Designing an antibody Fv against a DUF1440 protein

The starting design was an antibody Fv that sat across a loop and its flanking helices on the target, a DUF1440 domain-containing protein from Halobacteriales. Every structure and binding effect described here was computed, not measured.

Target sequence: MAGFLAGVVATVWKTATAITGRRQGLTALPSPFPLALIERIVGADAPRTTRYPVAAVSHLGYGGTMGAVFALLWPRGDGPRGAAWGAFLWVIQQAVFFPFVGWGPFGRDLSRTASLETLLHHLIYGLALGVLTRDGPEDR

Starting design: VH: EVQLQQSGAEVVRSGASVKLSCTASGFKRYNYRIHWVKQRPEKGLEWIGAIHPNLGKTEYVPKFQGKATMTADTSSNTAYLQLSSLTSEDTAVYYCNALIKKGDDDYRYWGQGTLVTVSA VL: DIVMTQSQKFMSTSVGDRVSITCKASQNILNDLAWYQQKPGQSPKLMIYFATTRATGVPDRFTGSGSGTDFTLTISNMQSEDLADYFCQQKYDDPFTFGAGTKLELK

Modelled complex:
């Protein structure tokens, strides 16, 4: 499966688990992270009909792009490499994007539980990505 | 300190134009829209439109197309509302406002309002 | 454009009363509804956003409820400083239209 497409599919699985957990009240996040990120960029005062679609497209685009990068680094993926990639992306989120949206590095200004919740989401993404790319070209 | 400071009251002749200003202080770390709202005496609030200063994007209510022109100068953090072809129906207080998200909380800051009086 | 309707223009009330102000949207706006308070000679003040969330510094006696098309601002234990105009505004889509307002008056 192409790396970008694998990244998009993995993002869908990650998002489905995040939505399920949020509907069951099992989240420490005040809002979905992609929405919080887009609101920081376009302003929280942009209309809902702009914020939500832009967040969705950007979320899938980012997940797809990071899947493509993963496939370039490891043309034949596996679960452990995918999980490691997911964890790496989580560190970037926590060190760069959490401070950017006002939640502090590793959830310092929000909650450590929220930070760990997103780790689970990124591991799900990474494992899915690794599995979806395991039939890729050898020796890339 | 975050605030919006508007220009002073204006008395202008019918048929003329006026340009109102709204200067944002404390907003430079935020990406925001400046909204303009009209309020005639004993009337409700009417949304005129909004400008995204950094993107230059504007949105207008159809009835204010051609009447109102919004611009912004990012170097001075100032948004402008120009009203043209003034009539007595343009006599109103004009507010600017903007929303900033701090952590999980929304804060909406309003300017003090600028009274525009259109004389015959 | 989304039309916001506040059916009561004036409401008479007394200190200590429970007051409910209604707002109806012409289409589903989910929870993208804000309530503003405006006293004479002052700028509007945000009271409630996302239909139910109190803005910072707003007393607990102000409660927002509803979703979709029907929204209510409730003031429990009415105080004299709560006499003002109250406006709803939708933030679902541009233009961010306002309701016509409801003025609270003493009996």
């Amino acid at each position: 499966m192409a790396g970008f497409l694998a990244g998009v599919v993995a993002t869908v699985w990650k998002t489905a688990t995040a939505i399920t957990g949020r509907r069951q009240g099992l989240t420490a996040l005040p809002s979905p992270f992609p929405l919080a990120l887009i609101e920081r960029i376009v302003g929280a005062d942009a209309p809902r009909t702009t914020r939500y679609p832009v967040a969705a497209v950007s979320h899938l685009g980012y997940g797809g792009t990071m899947g493509a990068v993963f496939a370039l680094l490891w043309p034949r993926g596996d679960g452990p490499r995918g999980a490691a990639w997911g964890a790496f992306l989580w560190v970037i989120q926590q060190a760069v994007f959490f401070p950017f949206v006002g939640w502090g590095p590793f959830g310092r200004d929000l909650s450590r539980t929220a930070s760990l919740e997103t780790l689970l989401h990124h591991l799900i993404y990474g494992l899915a990505l690794g599995v979806l790319t395991r039939d890729g070209p050898e020796d890339r | 300190e975050v605030q919006l400071q508007q220009s002073g009251a204006e008395v202008v002749r019918s048929g003329a134009s006026v340009k109102l200003s709204c200067t944002a202080s404390g907003f430079k770390r935020y990406n925001y829209r400046i909204h303009w709202v009209k309020q005639r005496p004993e009337k409700g609030l009417e949304w005129i439109g909004a400008i995204h200063p950094n993107l230059g994007k504007t949105e207008y209510v159809p009835k204010f197309q051609g009447k109102a022109t919004m611009t912004a100068d990012t170097s001075s953090n100032t948004a402008y509302l120009q009203l043209s072809s003034l009539t007595s129906e343009d006599t109103a207080v004009y507010y600017c406002n903007a929303l900033i998200k701090k952590g999980d909380d929304d804060y909406r800051y309003w300017g003090q309002g600028t009274l525009v009086t259109v004389s015959a | 454009d989304i039309v916001m309707t506040q059916s009561q223009k004036f409401m008479s009330t007394s200190v200590g009363d429970r007051v409910s102000i209604t707002c109806k949207a012409s289409q589903n706006i989910l929870n993208d509804l804000a309530w503003y308070q405006q006293k004479p000679g002052q700028s509007p003040k945000l009271m409630i956003y996302f239909a139910t969330t109190r803005a910072t510094g707003v007393p607990d006696r102000f409660t927002g409820s509803g979703s979709g098309t029907d929204f209510t601002l409730t003031i429990s234990n009415m105080q004299s400083e709560d006499l003002a105009d109250y406006f709803c505004q939708q933030k679902y889509d541009d233009p961010f239209t306002f309701g016509a307002g409801t003025k609270l008056e003493l009996k």

Binder residues are marked HC (heavy chain) or LC (light chain) and numbered sequentially along each chain. Target Asp45 formed salt bridges with HC Arg108 and LC Lys91, plus a hydrogen bond with HC His35. The light chain covered target Pro47, Arg48 and Thr49. Each new design was made from the running best, initially this Fv.

Design 1 combined HC Arg33→Lys and HC His52→Ser. The arginine had grazed target Asp45, Ala46 and Pro47, and the histidine had hydrogen-bonded to the backbone of target Val42. With the running best as the baseline, the pair sharply lowered predicted affinity. No reliable pose emerged, so contacts could not explain the loss.

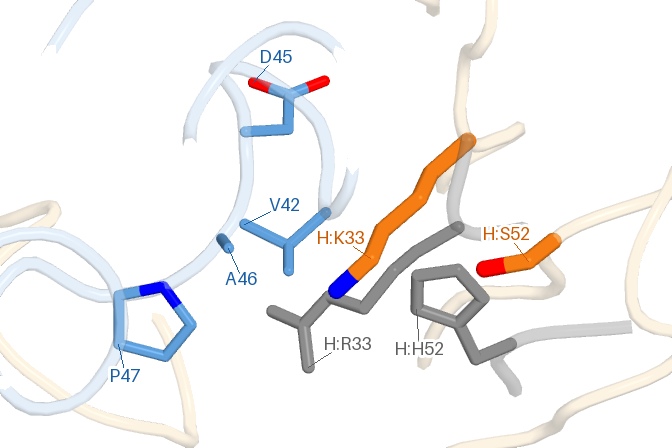
HC Arg33→Lys and HC His52→Ser, with old side chains gray, new ones orange, and target Val42, Asp45, Ala46 and Pro47 blue. Each close-up shows one of several predicted models, with close polar atoms joined by dashes; the text follows the consensus of the predictions, so the two can differ.

Design 2 paired HC Arg33→Val with LC Tyr92→Ile. The tyrosine had rested against target Arg48 and Thr49, bonding to both backbone to backbone. Of the two, the running best and this variant, the better predicted binder was the running best, by far. The variant could not be placed with confidence, leaving the cause open.

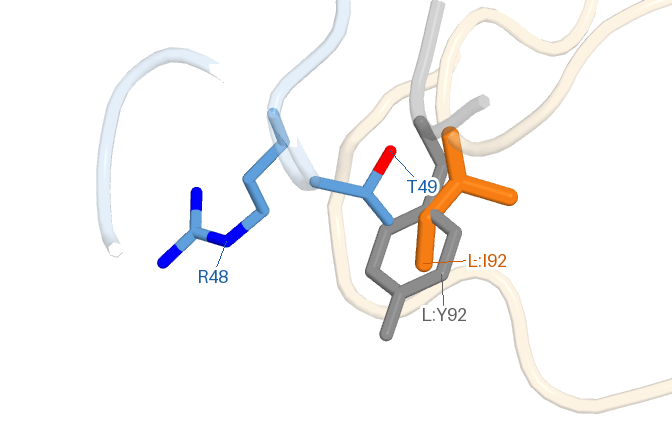
LC Tyr92→Ile, overlaid on the earlier pose, beside target Arg48 and Thr49.

Design 3 made LC Tyr92→Leu and LC Asp93→Ser, where the aspartate had touched and hydrogen-bonded to target Thr49. Applied to this binder, the replacements were predicted to be detrimental to binding. Leucine preserved the backbone pairing, while serine touched target Thr49 without the hydrogen bond. Losing that bond or the aromatic ring may have mattered.

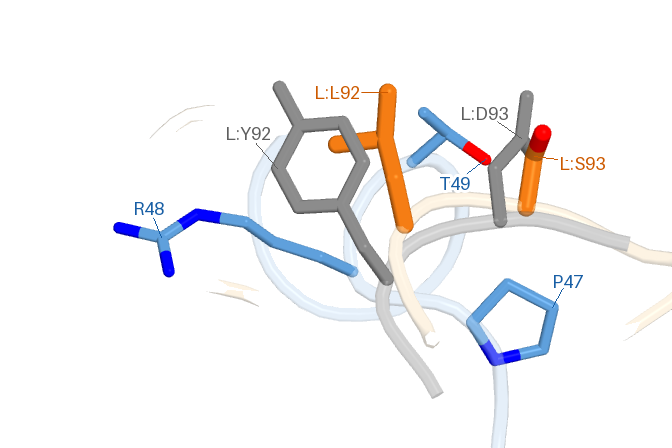
LC Tyr92→Leu and LC Asp93→Ser beside target Pro47, Arg48 and Thr49.

Design 4 introduced HC Leu99→Val and LC Asp94→Ser. The leucine had lain against target Ala44 and Asp45, the aspartate against target Pro47. The sequence containing both bound much more loosely in the prediction. Shorter side chains may have left gaps, but there was no dependable pose to check.

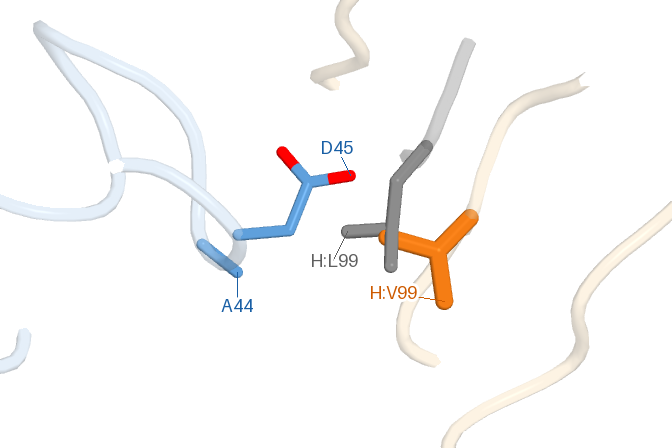
HC Leu99→Val beside target Ala44 and Asp45.

Design 5 made one replacement, LC Asp32→Glu, at a residue that had packed against target Arg48 and formed a salt bridge with it. With glutamate, the modelling suggested, the binder might well bind more avidly, and it became the running best. LC Glu32 bridged both target Arg48 and Arg51, and LC Lys91 gained a backbone hydrogen bond to target Arg48. The extra methylene probably positioned the carboxylate better between the positive charges.

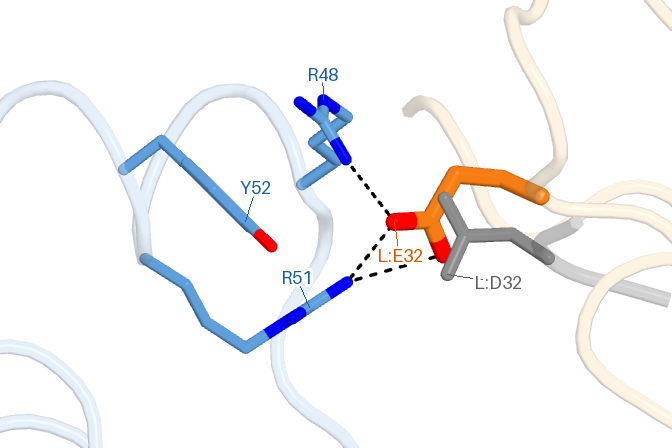
LC Asp32→Glu beside target Arg48, Arg51 and Tyr52.

Design 6 combined LC Glu32→Asp, at those salt bridges, with LC Phe96→Met, whose ring had contacted target Pro47. Against the running best, the pair greatly lowered computed affinity. Its pose was too uncertain to interpret, and neither replacement could be blamed alone.

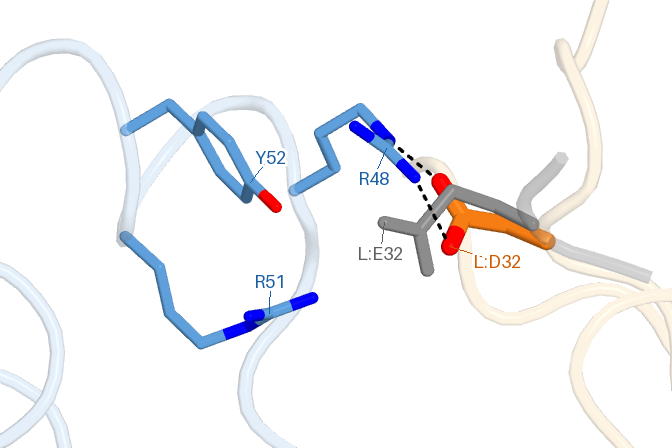
LC Glu32→Asp beside target Arg48, Arg51 and Tyr52.

Design 7 placed HC Gly103→Leu and HC Asp106→Leu in CDR-H3, where neither old residue had touched the target consistently. Between the running best and this variant, the better predicted binder was the variant, and both replacements were carried forward. HC Leu103 nestled against target Trp103 and Leu110, while HC Leu106 only brushed target Ala44. Covering a hydrophobic patch was a plausible reason, although the replacements were not tested separately.

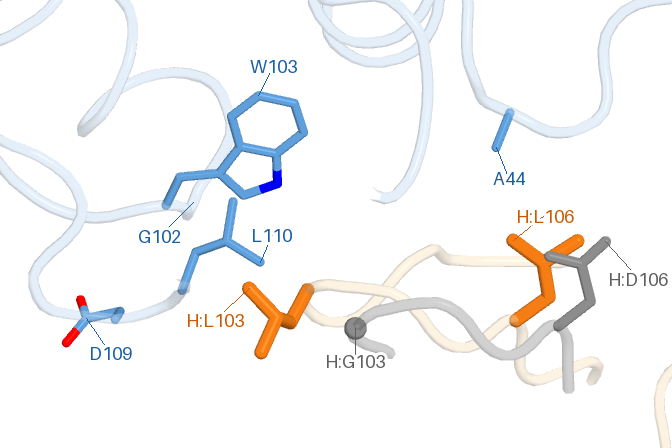
HC Gly103→Leu and HC Asp106→Leu beside target Ala44, Trp103 and Leu110.

Design 8 made HC Asn31→Gly and HC Arg33→Tyr. Both old residues had hydrogen-bonded to the target's backbone, the asparagine at Arg40 and Ile41, the arginine by now at Asp45. In this binder, the pair was predicted to be detrimental to binding. Glycine made a backbone bond to target Arg40, and tyrosine lay against target Val42, Ala46 and Pro47. Other heavy-chain contacts appeared, but LC Leu30, Lys91 and Tyr92 lost interactions with target Arg48, which perhaps outweighed the gains.

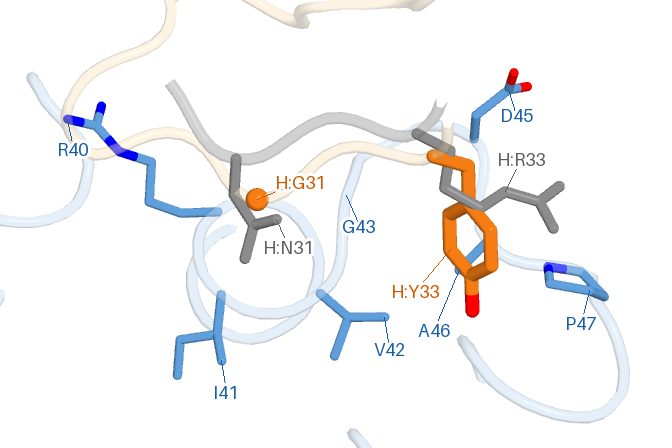
HC Asn31→Gly and HC Arg33→Tyr beside target Arg40, Ile41, Val42, Asp45 and Pro47.

Design 9 joined HC Arg33→Phe, at the bond to target Asp45, with LC Phe96→Trp, whose old ring had touched target Asp45 and Pro47. The sequence containing them was computed to bind far more loosely. Both new rings met target Ala46 and Pro47, but the binder shifted. Despite some new contacts, HC Lys101 lost target Glu39 and Ala44, and HC Asp104 lost target Pro30. The rings may have crowded the interface and displaced CDR-H3.

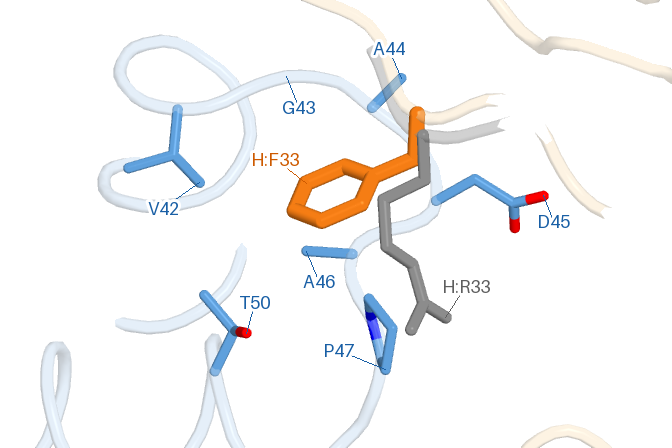
HC Arg33→Phe, with the old binder overlaid on the new pose, beside target Asp45, Ala46 and Pro47.

Design 10 made LC Phe96→Lys alone, exchanging the ring beside target Asp45 and Pro47. With lysine, the prediction was that the binder might well bind less avidly. It hydrogen-bonded to the backbone of target Asp45 but no longer covered Pro47. LC Lys91 also lost its salt bridge, and LC Tyr92 its backbone bond to target Thr49. A flexible, charged side chain apparently substituted poorly for a ring against proline.

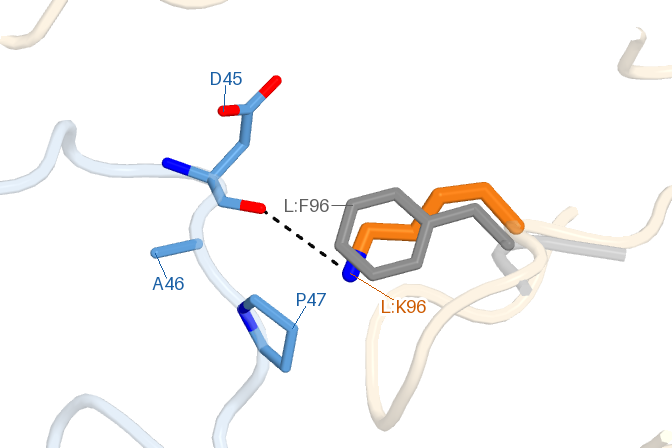
LC Phe96→Lys beside target Asp45, Ala46 and Pro47.

Design 11 combined LC Glu32→Asp and LC Lys91→Arg. The glutamate had bridged target Arg48 and Arg51; the lysine had bonded to target Ala44, Asp45 and Arg48, close to the like charge of Arg51. Relative to the running best, the pair lowered predicted affinity. The same contacts persisted, including both salt bridges from LC Asp32, so they did not explain the result.

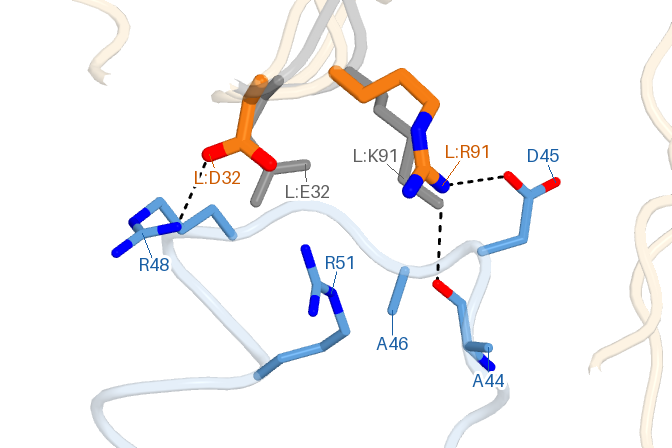
LC Lys91→Arg and LC Glu32→Asp beside target Ala44, Asp45, Arg48 and Arg51.

Design 12 made HC Leu103→Gly, at the contact with target Trp103 and Leu110, and LC Phe96→Tyr, beside target Asp45 and Pro47. Of the running best and this variant, the better modelled binder was the running best. Glycine left the hydrophobic patch uncovered. Tyrosine stayed against target Pro47 and bonded to the backbone of Asp45, which gained a salt bridge with HC Arg33 but lost that with LC Lys91. Either replacement could have contributed.

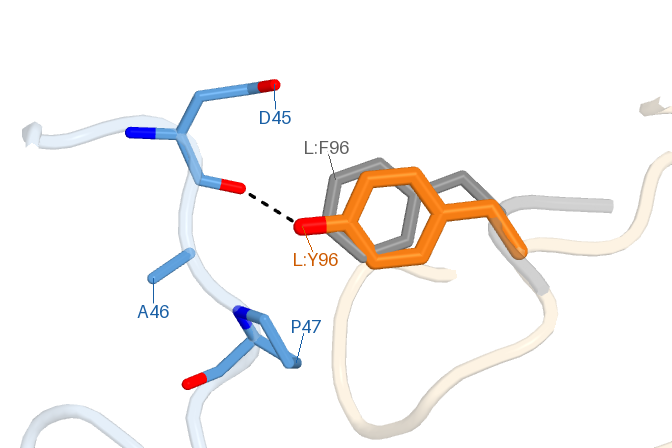
LC Phe96→Tyr beside target Asp45, Ala46 and Pro47.

Design 13 paired HC Arg29→Lys with LC Asp94→Ser. The arginine's backbone had bonded to target Arg40, and the aspartate had touched target Pro47. Applied here, the replacements were predicted to be highly detrimental to binding. Neither new residue held a lasting contact. Although the heavy chain gained interactions elsewhere, LC Leu30 and Glu32 let go of target Arg48, a likely part of the cost.

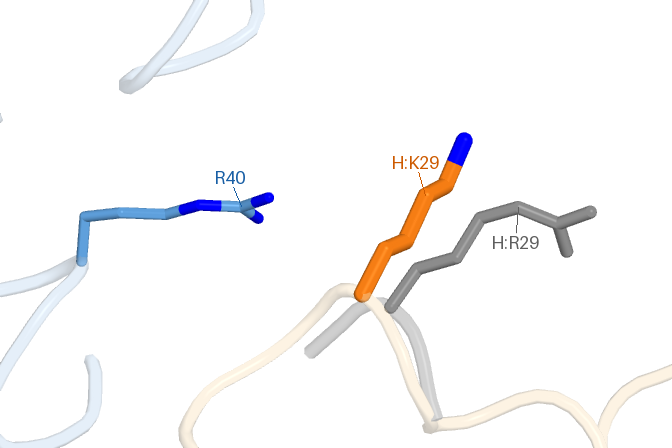
HC Arg29→Lys beside target Arg40.

Design 14 made LC Leu30→Ile and LC Asp94→Tyr, at residues that had rested on target Arg48 and Pro47, respectively. The sequence containing them was predicted to bind more tightly and became the running best. Both positions kept their partners, and LC Asn31 gained a hydrogen bond to target Arg48. HC Arg33 moved its hydrogen bond from the backbone of target Asp45 to that of Val42 and settled against Ala46. An aromatic ring may have suited the proline, but neither replacement was isolated.

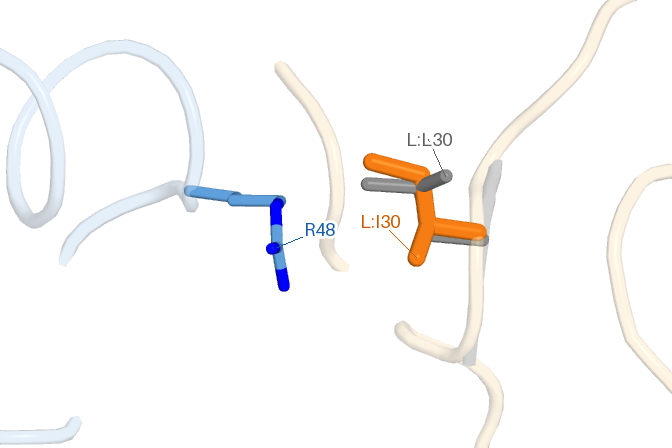
LC Leu30→Ile beside target Arg48.

Design 14 was the overall best, carrying HC Gly103→Leu, HC Asp106→Leu, LC Leu30→Ile, LC Asp32→Glu and LC Asp94→Tyr. It was predicted to bind far better than the start, with moderate confidence in its interface.

Final design: VH: EVQLQQSGAEVVRSGASVKLSCTASGFKRYNYRIHWVKQRPEKGLEWIGAIHPNLGKTEYVPKFQGKATMTADTSSNTAYLQLSSLTSEDTAVYYCNALIKKLDDLYRYWGQGTLVTVSA VL: DIVMTQSQKFMSTSVGDRVSITCKASQNIINELAWYQQKPGQSPKLMIYFATTRATGVPDRFTGSGSGTDFTLTISNMQSEDLADYFCQQKYDYPFTFGAGTKLELK

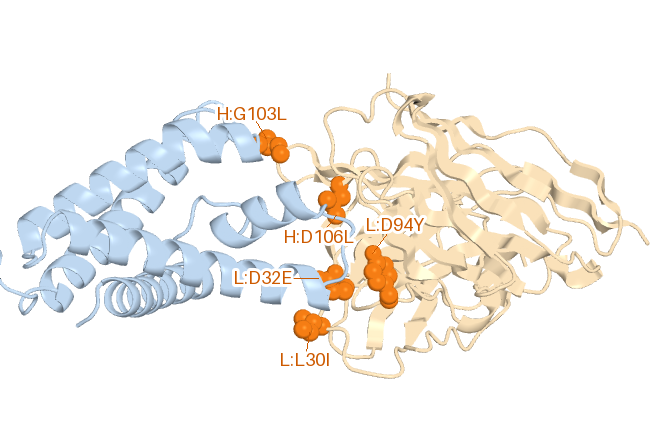
The final complex, with the target pale blue, the binder pale orange and side chains differing from the start as orange spheres.

The predictions favored a binder that surrounded target Asp45 with HC His35 and the positive HC Arg108 and LC Lys91, and met target Arg48 and Arg51 with the negative LC Glu32. LC Tyr92 and Asp93 supplied hydrogen bonds along target Arg48 and Thr49. The preferred packing put aromatic LC Tyr94 and Phe96 against target Pro47, and aliphatic HC Leu99, HC Leu103 and LC Ile30 against target Ala44, Trp103 and Arg48, respectively, though most of that evidence came from paired replacements. The predictions disfavored lysine in place of LC Phe96 and designs that gave up contacts with target Arg48. Every design that replaced HC Arg33 or put serine at LC position 94 also fared worse, always alongside another replacement.